The target is a DUF4314 domain-containing protein from Bacillota.

Target sequence: MGKVFVDTIVKFTREGDKIPLEIVWDDGRKFQVDRVLDITRAASLKAGGRGIRYKCRVKGKEIYLFFDDDKWFVETENR

Starting antibody Fv, with heavy (HC) and light (LC) chains each numbered sequentially: VH: EVKLQESGGGLVQPGGSLKLSCATSGFTFSDYAFYWVRQTPEKRLEWVAYIFAQSGITYYPDTVKGRFTISRDNAKNTLYLQMSRLKSEDTAMYYCARVDDDIDAIYWGQGTTVTVSS VL: DIVLTQSPSSLSASLGDTITITCHASQNINDIFSWYQQKPGNIPKLLIYKASNLHTGVPSRFSGSGSGTGFTLTISSLQPEDIATYYCQQLALNILTFGGGTKLEIK

Backbone model:
């Protein structure tokens, strides 16, 4: 399990929410986010209450996209 | 059998308030996100509120923001829509709608009618 | 917002005809797209999910096609019970929007 830092295209709503739209993998591959299935604050993630976890579906697979310390990353077993 | 049954509709004057309920059974309520969707007298369908399954974060279109509040009570398997400062253009059939992620579609409730008239 | 432009708004056809209803999305939604049928006095009923998959119990004369931005519902061998309003719907990015509907009448 490792972090892959990604570029992310994000819609910032006027209510202050972030909606991820597209992820650019570290090898340059681009993935559209099909749907954002849920959002969890880091207080629920045992990480000291700082980050946000987005449960996303990308090409039919569920992934967790994280925003923490102004960086976006995916935790995955494979690159 | 999956059931979604709305209640709480009725006739209300402009400026009034109503609280809609959606009683559910036949599935694990806490696993699902929900919309409230309304159908206007002109037969247009539009979403008016959304709530995530786990986080409980909510979204609203600009037409109802600040006036409508969606909430859920997972212990009672019930979804709610609090409507305030109602306008004549809020007259519609209101449906709760379960989001079925595996087919990317919604499962419709039976609907409850809200009429906003002097 | 993702806009669905559905056409035609109304359609009159004869029994046995084949008709098509189209829906255009303002941006790519892949196959996160459904068709619903609403008969007079009833709630909407799912016909097609993920653009082309027939929902359980829907007659095979109904079919859906498309991906990305253009989608088509085809109804062949029209039957009297097909009198209804048809709606397209998309759920990409968890943004729920509907087309304006197509009222089908059989003359």
């Amino acid at each position: 399990m490792g972090k892959v830092f990604v570029d992310t295209i994000v819609k910032f709503t006027r209510e202050g929410d972030k909606i991820p739209l597209e992820i650019v993998w570290d090898d340059g591959r681009k993935f559209q986010v099909d749907r954002v299935l849920d959002i969890t604050r880091a207080a629920s993630l045992k990480a000291g209450g700082r980050g946000i976890r987005y449960k996303c579906r990308v090409k039919g697979k569920e992934i967790y996209l994280f925003f923490d310390d102004d960086k976006w990353f995916v935790e995955t077993e494979n690159r | 059998e999956v059931k979604l049954q709305e209640s709480g509709g009725g006739l209300v004057q402009p400026g009034g308030s109503l609280k809609l309920s959606c009683a559910t059974s036949g599935f694990t309520f806490s696993d699902y996100a929900f919309y409230w969707v309304r159908q206007t007298p002109e037969k247009r369908l539009e979403w008016v509120a959304y709530i995530f399954a786990q986080s409980g974060i909510t979204y609203y279109p600009d037409t109802v923001k600040g006036r409508f509040t969606i909430s859920r009570d997972n212990a009672k398997n019930t979804l709610y829509l609090q409507m305030s400062r109602l306008k004549s253009e809020d007259t519609a059939m209101y449906y709760c709608a379960r989001v079925d992620d595996d087919i990317d579609a919604i499962y419709w409730g039976q609907g409850t009618t809200v009429t906003v008239s002097s | 917002d993702i806009v669905l432009t559905q056409s035609p708004s109304s359609l009159s056809a004869s029994l046995g005809d084949t008709i098509t209803i189209t829906c255009h999305a303002s941006q790519n939604i892949n196959d996160i797209f459904s068709w619903y049928q609403q008969k007079p006095g009833n709630i909407p009923k799912l016909l097609i999910y993920k653009a082309s998959n027939l929902h359980t119990g829907v007659p095979s004369r109904f079919s859906g096609s498309g991906s990305g931005t253009g989608f088509t519902l085809t109804i062949s061998s029209l039957q009297p019970e097909d009198i209804a309003t048809y709606y397209c719907q998309q759920l990409a990015l968890n943004i729920l929007t509907f087309g304006g509907g197509t009222k089908l009448e059989i003359k």

All structures and binding effects described here are computed, and none has been measured.

## Round 1: HC S55N, LC L91F

HC Ser55 in CDR-H2 hydrogen-bonds to target Asp38 and the Ile39 backbone, while LC Leu91 in CDR-L3 rests against target Arg35. With asparagine and phenylalanine in their places, predicted affinity decreases. Phe91 still meets Arg35, but Asn55 holds no steady contact, so the lost hydrogen bonds may be the cost.

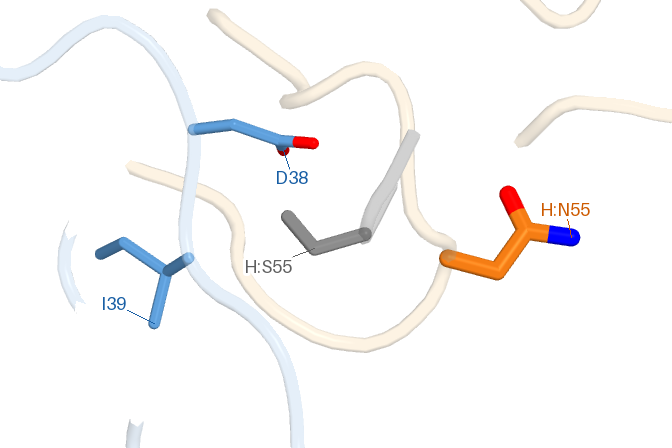
HC S55N near target Asp38 and Ile39, with the old side chain gray, the new one orange and target residues blue. Throughout, dashed lines are the polar contacts of just the one model drawn; the description keeps to bonds found in a majority of the models.

## Round 2: LC I32V, LC L93I

LC Ile32 in CDR-L1 lies against target Asp34 and Arg35. LC Leu93 in CDR-L3 contacts target Leu21 and Val33 and pairs backbones with Asp34. These conservative swaps leave predicted affinity essentially unchanged, and the starting design stays. Only the Val33 contact is lost, suggesting some latitude among aliphatic side chains here.

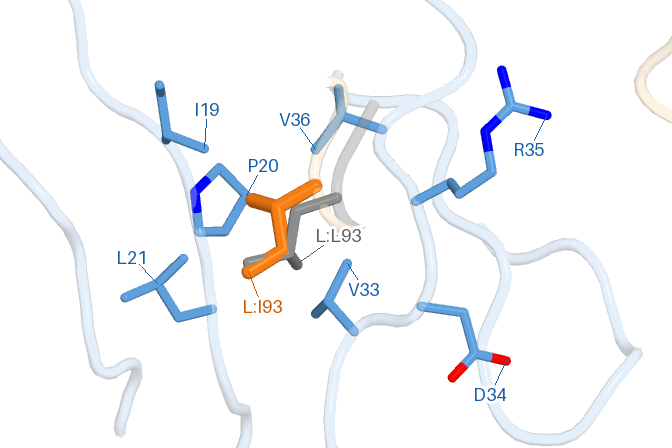
LC L93I near target Leu21, Val33 and Asp34.

## Round 3: HC D101R, LC L93G

HC Asp101 in CDR-H3 forms a salt bridge with target Arg35 and a backbone hydrogen bond to Arg57. Its charge is reversed, and LC Leu93 loses the side chain that meets target Leu21 and Val33. The variant is far inferior by the score. No reliable binding mode emerges. Repulsion from the target arginines is plausible, though glycine also removes packing and may loosen CDR-L3.

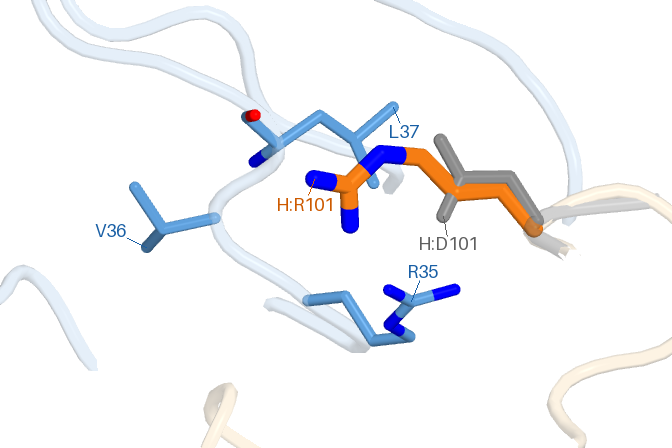
HC D101R, overlaid on the earlier design's pose, near target Arg35, Val36 and Leu37.

## Round 4: HC Q54S, LC N30R

HC Gln54 in CDR-H2 reaches target Asp38 through a backbone hydrogen bond, and LC Asn30 in CDR-L1 hydrogen-bonds to target Asp34. The edited pair is predicted to bind more tightly and becomes the current lead. Ser54 adds a side-chain hydrogen bond to Asp38, while Arg30 forms a salt bridge with Asp34 and lies along target Lys59. Each offers a carboxylate a good partner, so either could contribute.

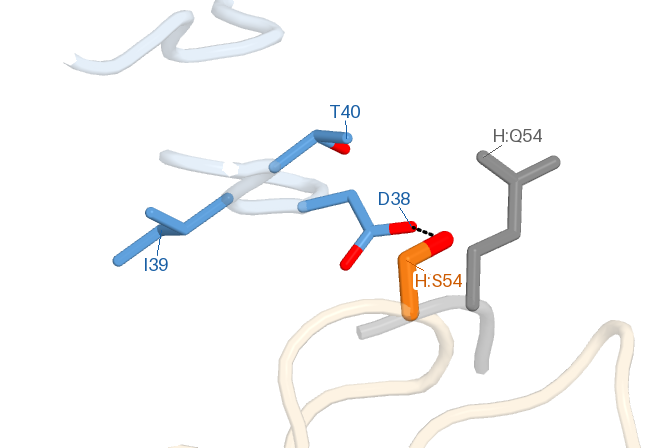
HC Q54S near target Asp38, Ile39 and Thr40.

## Round 5: HC Y50T, LC L91Q

HC Tyr50 in CDR-H2 only grazes target Val36 and Leu37, and LC Leu91 leans on target Arg35. Threonine and glutamine here are predicted to bind more weakly than the current lead. Thr50 makes no lasting contact, and although Gln91 still meets Arg35, LC Ile32 no longer does. A polar amide may suit arginine's hydrocarbon stem poorly, or Tyr50 may support the neighboring loops.

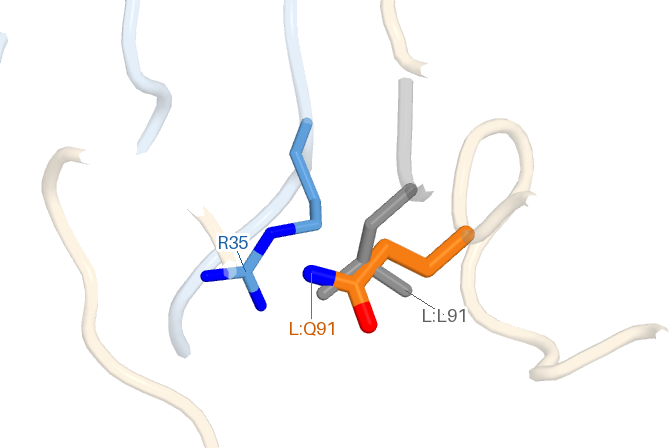
LC L91Q beside target Arg35.

## Round 6: HC S55R, HC T58I

In the current lead, HC Ser55 hydrogen-bonds to the target Ile39 backbone and packs against that residue, while HC Thr58, also in CDR-H2, brushes target Asp17. Predicted affinity decreases with these edits. Neither new residue settles on the target. Arg55 gives up the Ile39 contacts and may be repelled by nearby target Arg41.

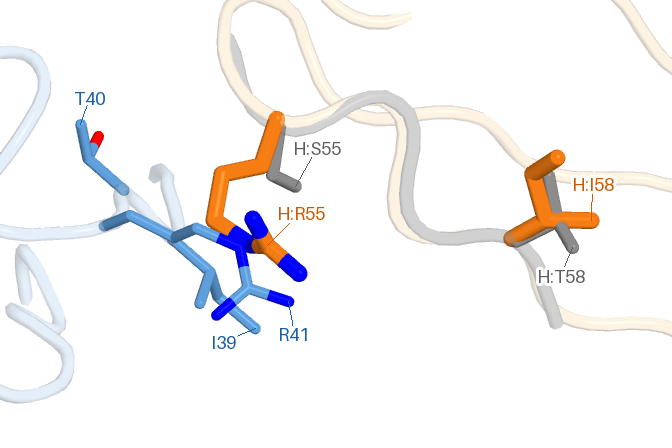
HC S55R and T58I with target Ile39, Thr40 and Arg41.

## Round 7: HC Y50L, LC L91W

HC Tyr50, lightly touching target Val36 and Leu37, becomes leucine, and LC Leu91, against target Arg35, becomes tryptophan. This combination is inferior by the score. Leu50 has no steady partner. Trp91 keeps the Arg35 contact, but LC Asn94 loses its hydrogen bond to Arg35 and LC Leu93 leaves target Val33. The large ring may disturb CDR-L3, though losing Tyr50 could also be responsible.

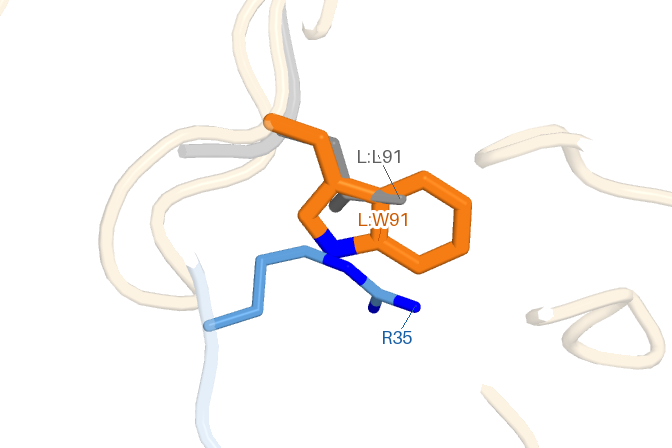
LC L91W beside target Arg35.

## Round 8: HC V99W

HC Val99 in CDR-H3 makes only glancing contact with target Arg35. Tryptophan leaves predicted affinity about the same and is not kept. It packs against target Arg35 and Leu37, and HC Tyr35 and Tyr50 gain hydrogen bonds to Arg35. However, HC Asp101 and Asp104 both lose their salt bridges to that arginine, so gains and losses apparently cancel.

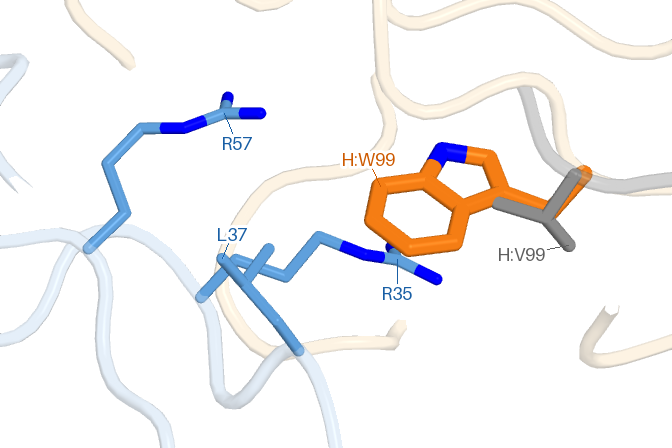
HC V99W among target Arg35, Leu37 and Arg57.

## Round 9: HC S55M

HC Ser55 holds the target Ile39 backbone through both its hydroxyl and its main chain. With methionine as the only edit, predicted affinity increases, giving a new current lead. Met55 keeps the main-chain bond and spreads across target Ile39, Thr40, Arg41 and Ile52. A flexible nonpolar side chain apparently more than repays the lost hydroxyl, reaching a surface that asparagine and arginine did not engage.

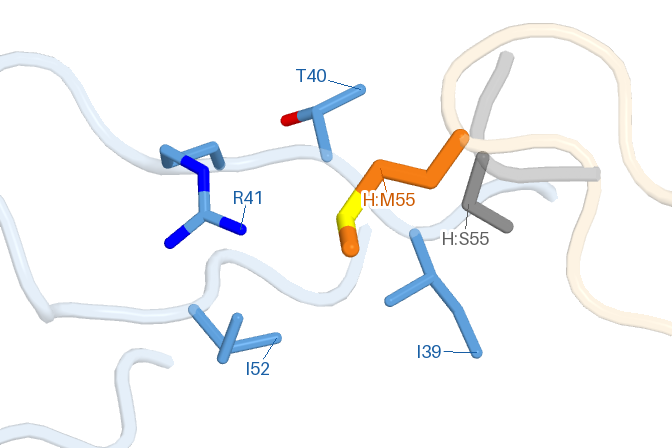
HC S55M with target Ile39, Thr40, Arg41 and Ile52.

## Round 10: HC F52L, LC L91I

HC Phe52 in CDR-H2 covers target Val36 through Ile39, and LC Leu91 sits against target Arg35. The leucine and isoleucine variant is superior by the score and becomes the current lead. Ile91 retains Arg35, Leu52 touches only Asp38 and Ile39, and HC Ser54 gains a hydrogen bond to target Thr40. A smaller residue 52 may let the loop seat better, but the two edits are not separated.

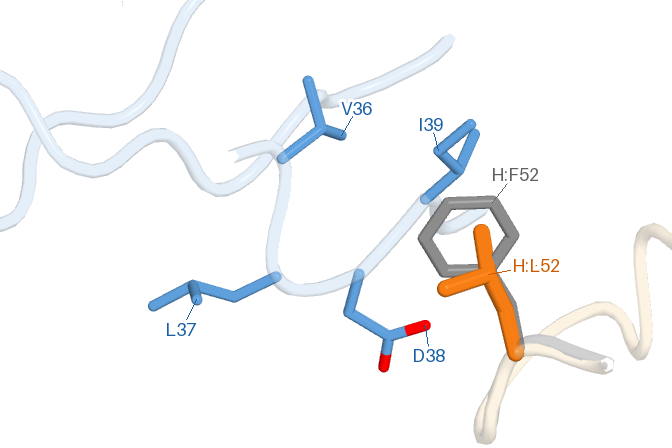
HC F52L along target Val36, Leu37, Asp38 and Ile39.

## Round 11: HC A53I, LC N94L

HC Ala53 in CDR-H2 scarcely meets target Asp38. LC Asn94 in CDR-L3 contacts target Val36 and hydrogen-bonds to its backbone. Making both larger or more hydrophobic has little effect on predicted affinity, and the current lead stands. Ile53 gains packing and a backbone hydrogen bond with Asp38, and Leu94 contacts target Ile19 and Val36. This may simply offset the lost Val36 hydrogen bond and the one from HC Ser54 to target Thr40.

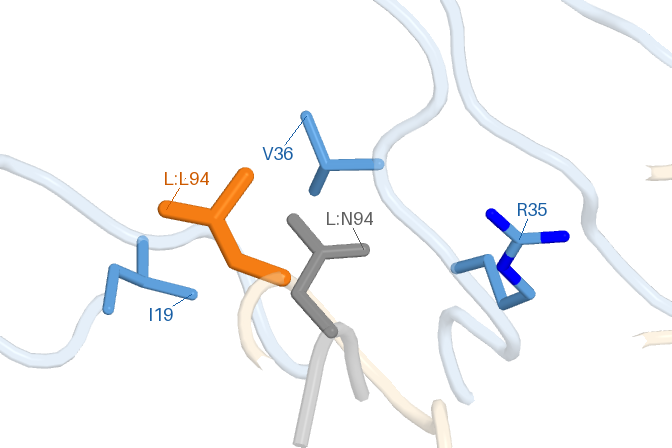
LC N94L near target Ile19, Arg35 and Val36.

## Round 12: HC A53P, LC I91V

HC Ala53, just touching target Asp38, becomes proline, and LC Ile91, against target Arg35, shortens to valine. The variant is level with the current lead by the score and is set aside. Pro53 packs against Asp38. Val91 largely withdraws from Arg35, but HC Val99 and Asp100 gain backbone hydrogen bonds to it, perhaps compensating.

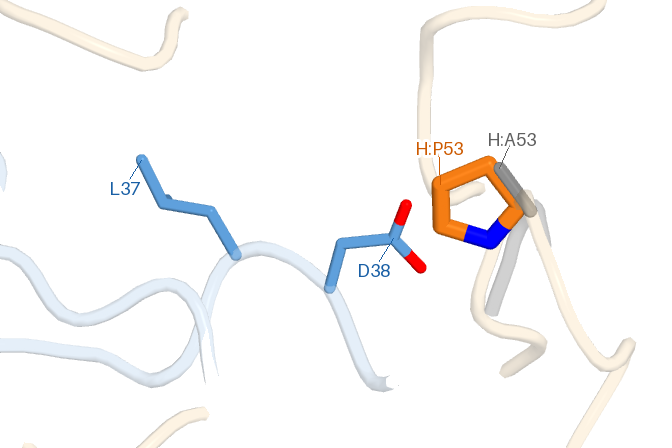
HC A53P near target Leu37 and Asp38.

## Round 13: HC L52D, HC S54Y

HC Leu52 lies on target Asp38 and Ile39, and HC Ser54 hydrogen-bonds to target Asp38 and Thr40. With aspartate and tyrosine, the design is predicted to bind far more weakly. No dependable pose is found. Asp52 would put a negative charge beside Asp38, and Tyr54 may be too bulky for serine's close hydrogen bonds. Either could unseat the loop.

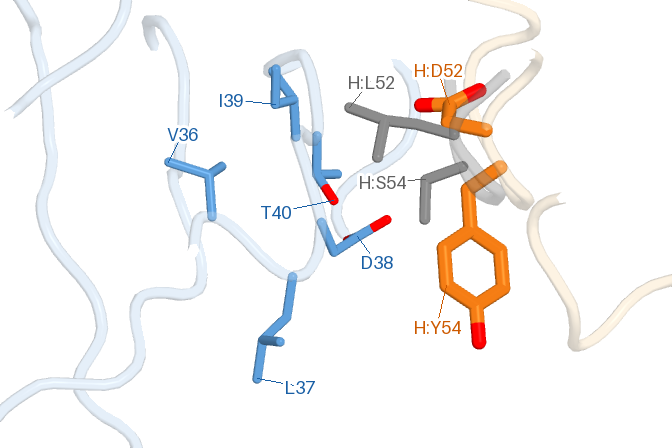
HC S54Y and L52D with target Val36 through Thr40.

## Round 14: LC I32L, LC I91L

LC Ile32 contacts target Asp34 and Arg35, and LC Ile91 also meets Arg35. Leucine at both positions leaves predicted affinity effectively unchanged, so the isoleucines stay. Both leucines keep the same partners. Since this restores Leu91, it hints that HC F52L mattered more in round 10, although the accompanying edit prevents a clean test.

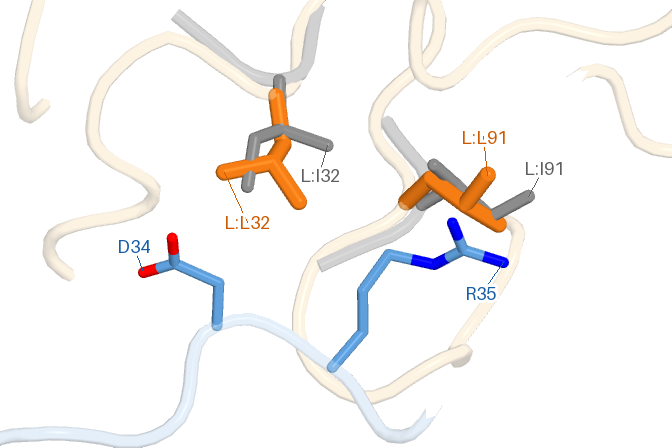
LC I32L and I91L beside target Asp34 and Arg35.

## Round 15: LC R30H

LC Arg30 forms a salt bridge with target Asp34 and packs against target Lys59. Histidine alone decreases predicted affinity. Shorter and mostly uncharged, it only grazes Asp34 and misses Lys59, which suggests that arginine's reach and charge both count here.

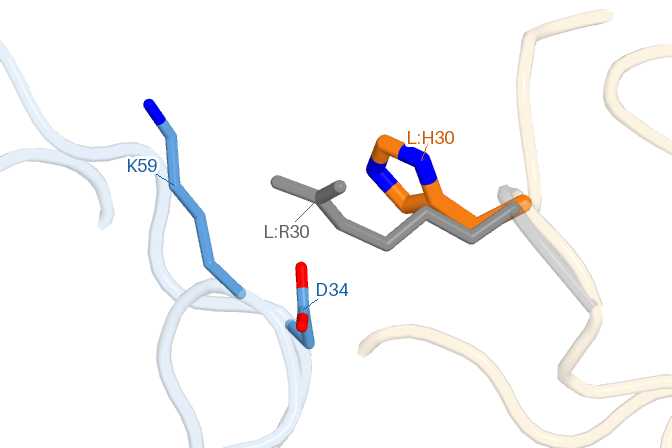
LC R30H near target Asp34 and Lys59.

## What the predictions favor

The best design comes from round 10 and carries HC F52L, Q54S and S55M with LC N30R and L91I. It is far superior to the start by the score, with a confidently modelled interface.

Its sequence: VH: EVKLQESGGGLVQPGGSLKLSCATSGFTFSDYAFYWVRQTPEKRLEWVAYILASMGITYYPDTVKGRFTISRDNAKNTLYLQMSRLKSEDTAMYYCARVDDDIDAIYWGQGTTVTVSS VL: DIVLTQSPSSLSASLGDTITITCHASQNIRDIFSWYQQKPGNIPKLLIYKASNLHTGVPSRFSGSGSGTGFTLTISSLQPEDIATYYCQQIALNILTFGGGTKLEIK

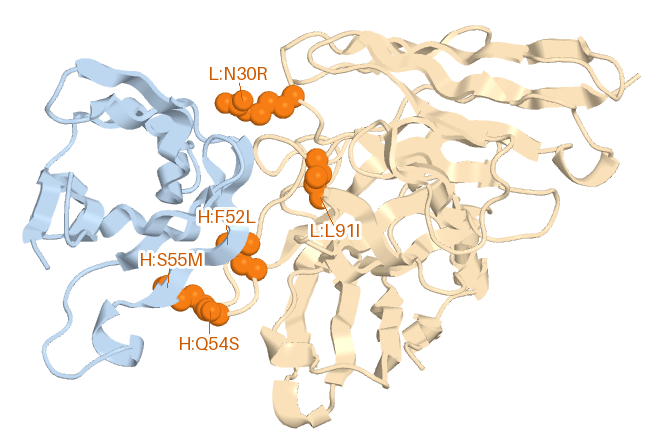
The whole final complex, with the target pale blue, the binder pale orange and side chains that differ from the start as orange spheres.

The interface centers on the target strand from Asp34 to Arg41. At one end, the predictions favor a long, positive side chain at LC 30 to pair with target Asp34. Target Arg35 takes acidic partners at HC 101 and 104, the latter also bridging to target Arg57, and aliphatic packing from LC 32 and 91. LC 93 and 94 hydrogen-bond to the strand's backbone.

Farther along, the favored CDR-H2 has leucine at HC 52 over target Asp38 and Ile39, a small hydroxyl at HC 54 for Asp38 and Thr40, and methionine at HC 55 across Ile39 to Arg41. Methionine at HC 55 and arginine at LC 30 have the clearest support from single edits.

The predictions argue against like charges facing target Arg35 or Asp38, bulk at HC 54, asparagine or arginine at HC 55, aromatic or polar residues at LC 91, glycine at LC 93 and replacing HC Tyr50. These cautions all come from paired edits, so individual blame is uncertain. Added packing that displaces existing salt bridges or hydrogen bonds brings no predicted gain around Arg35 or at LC 94.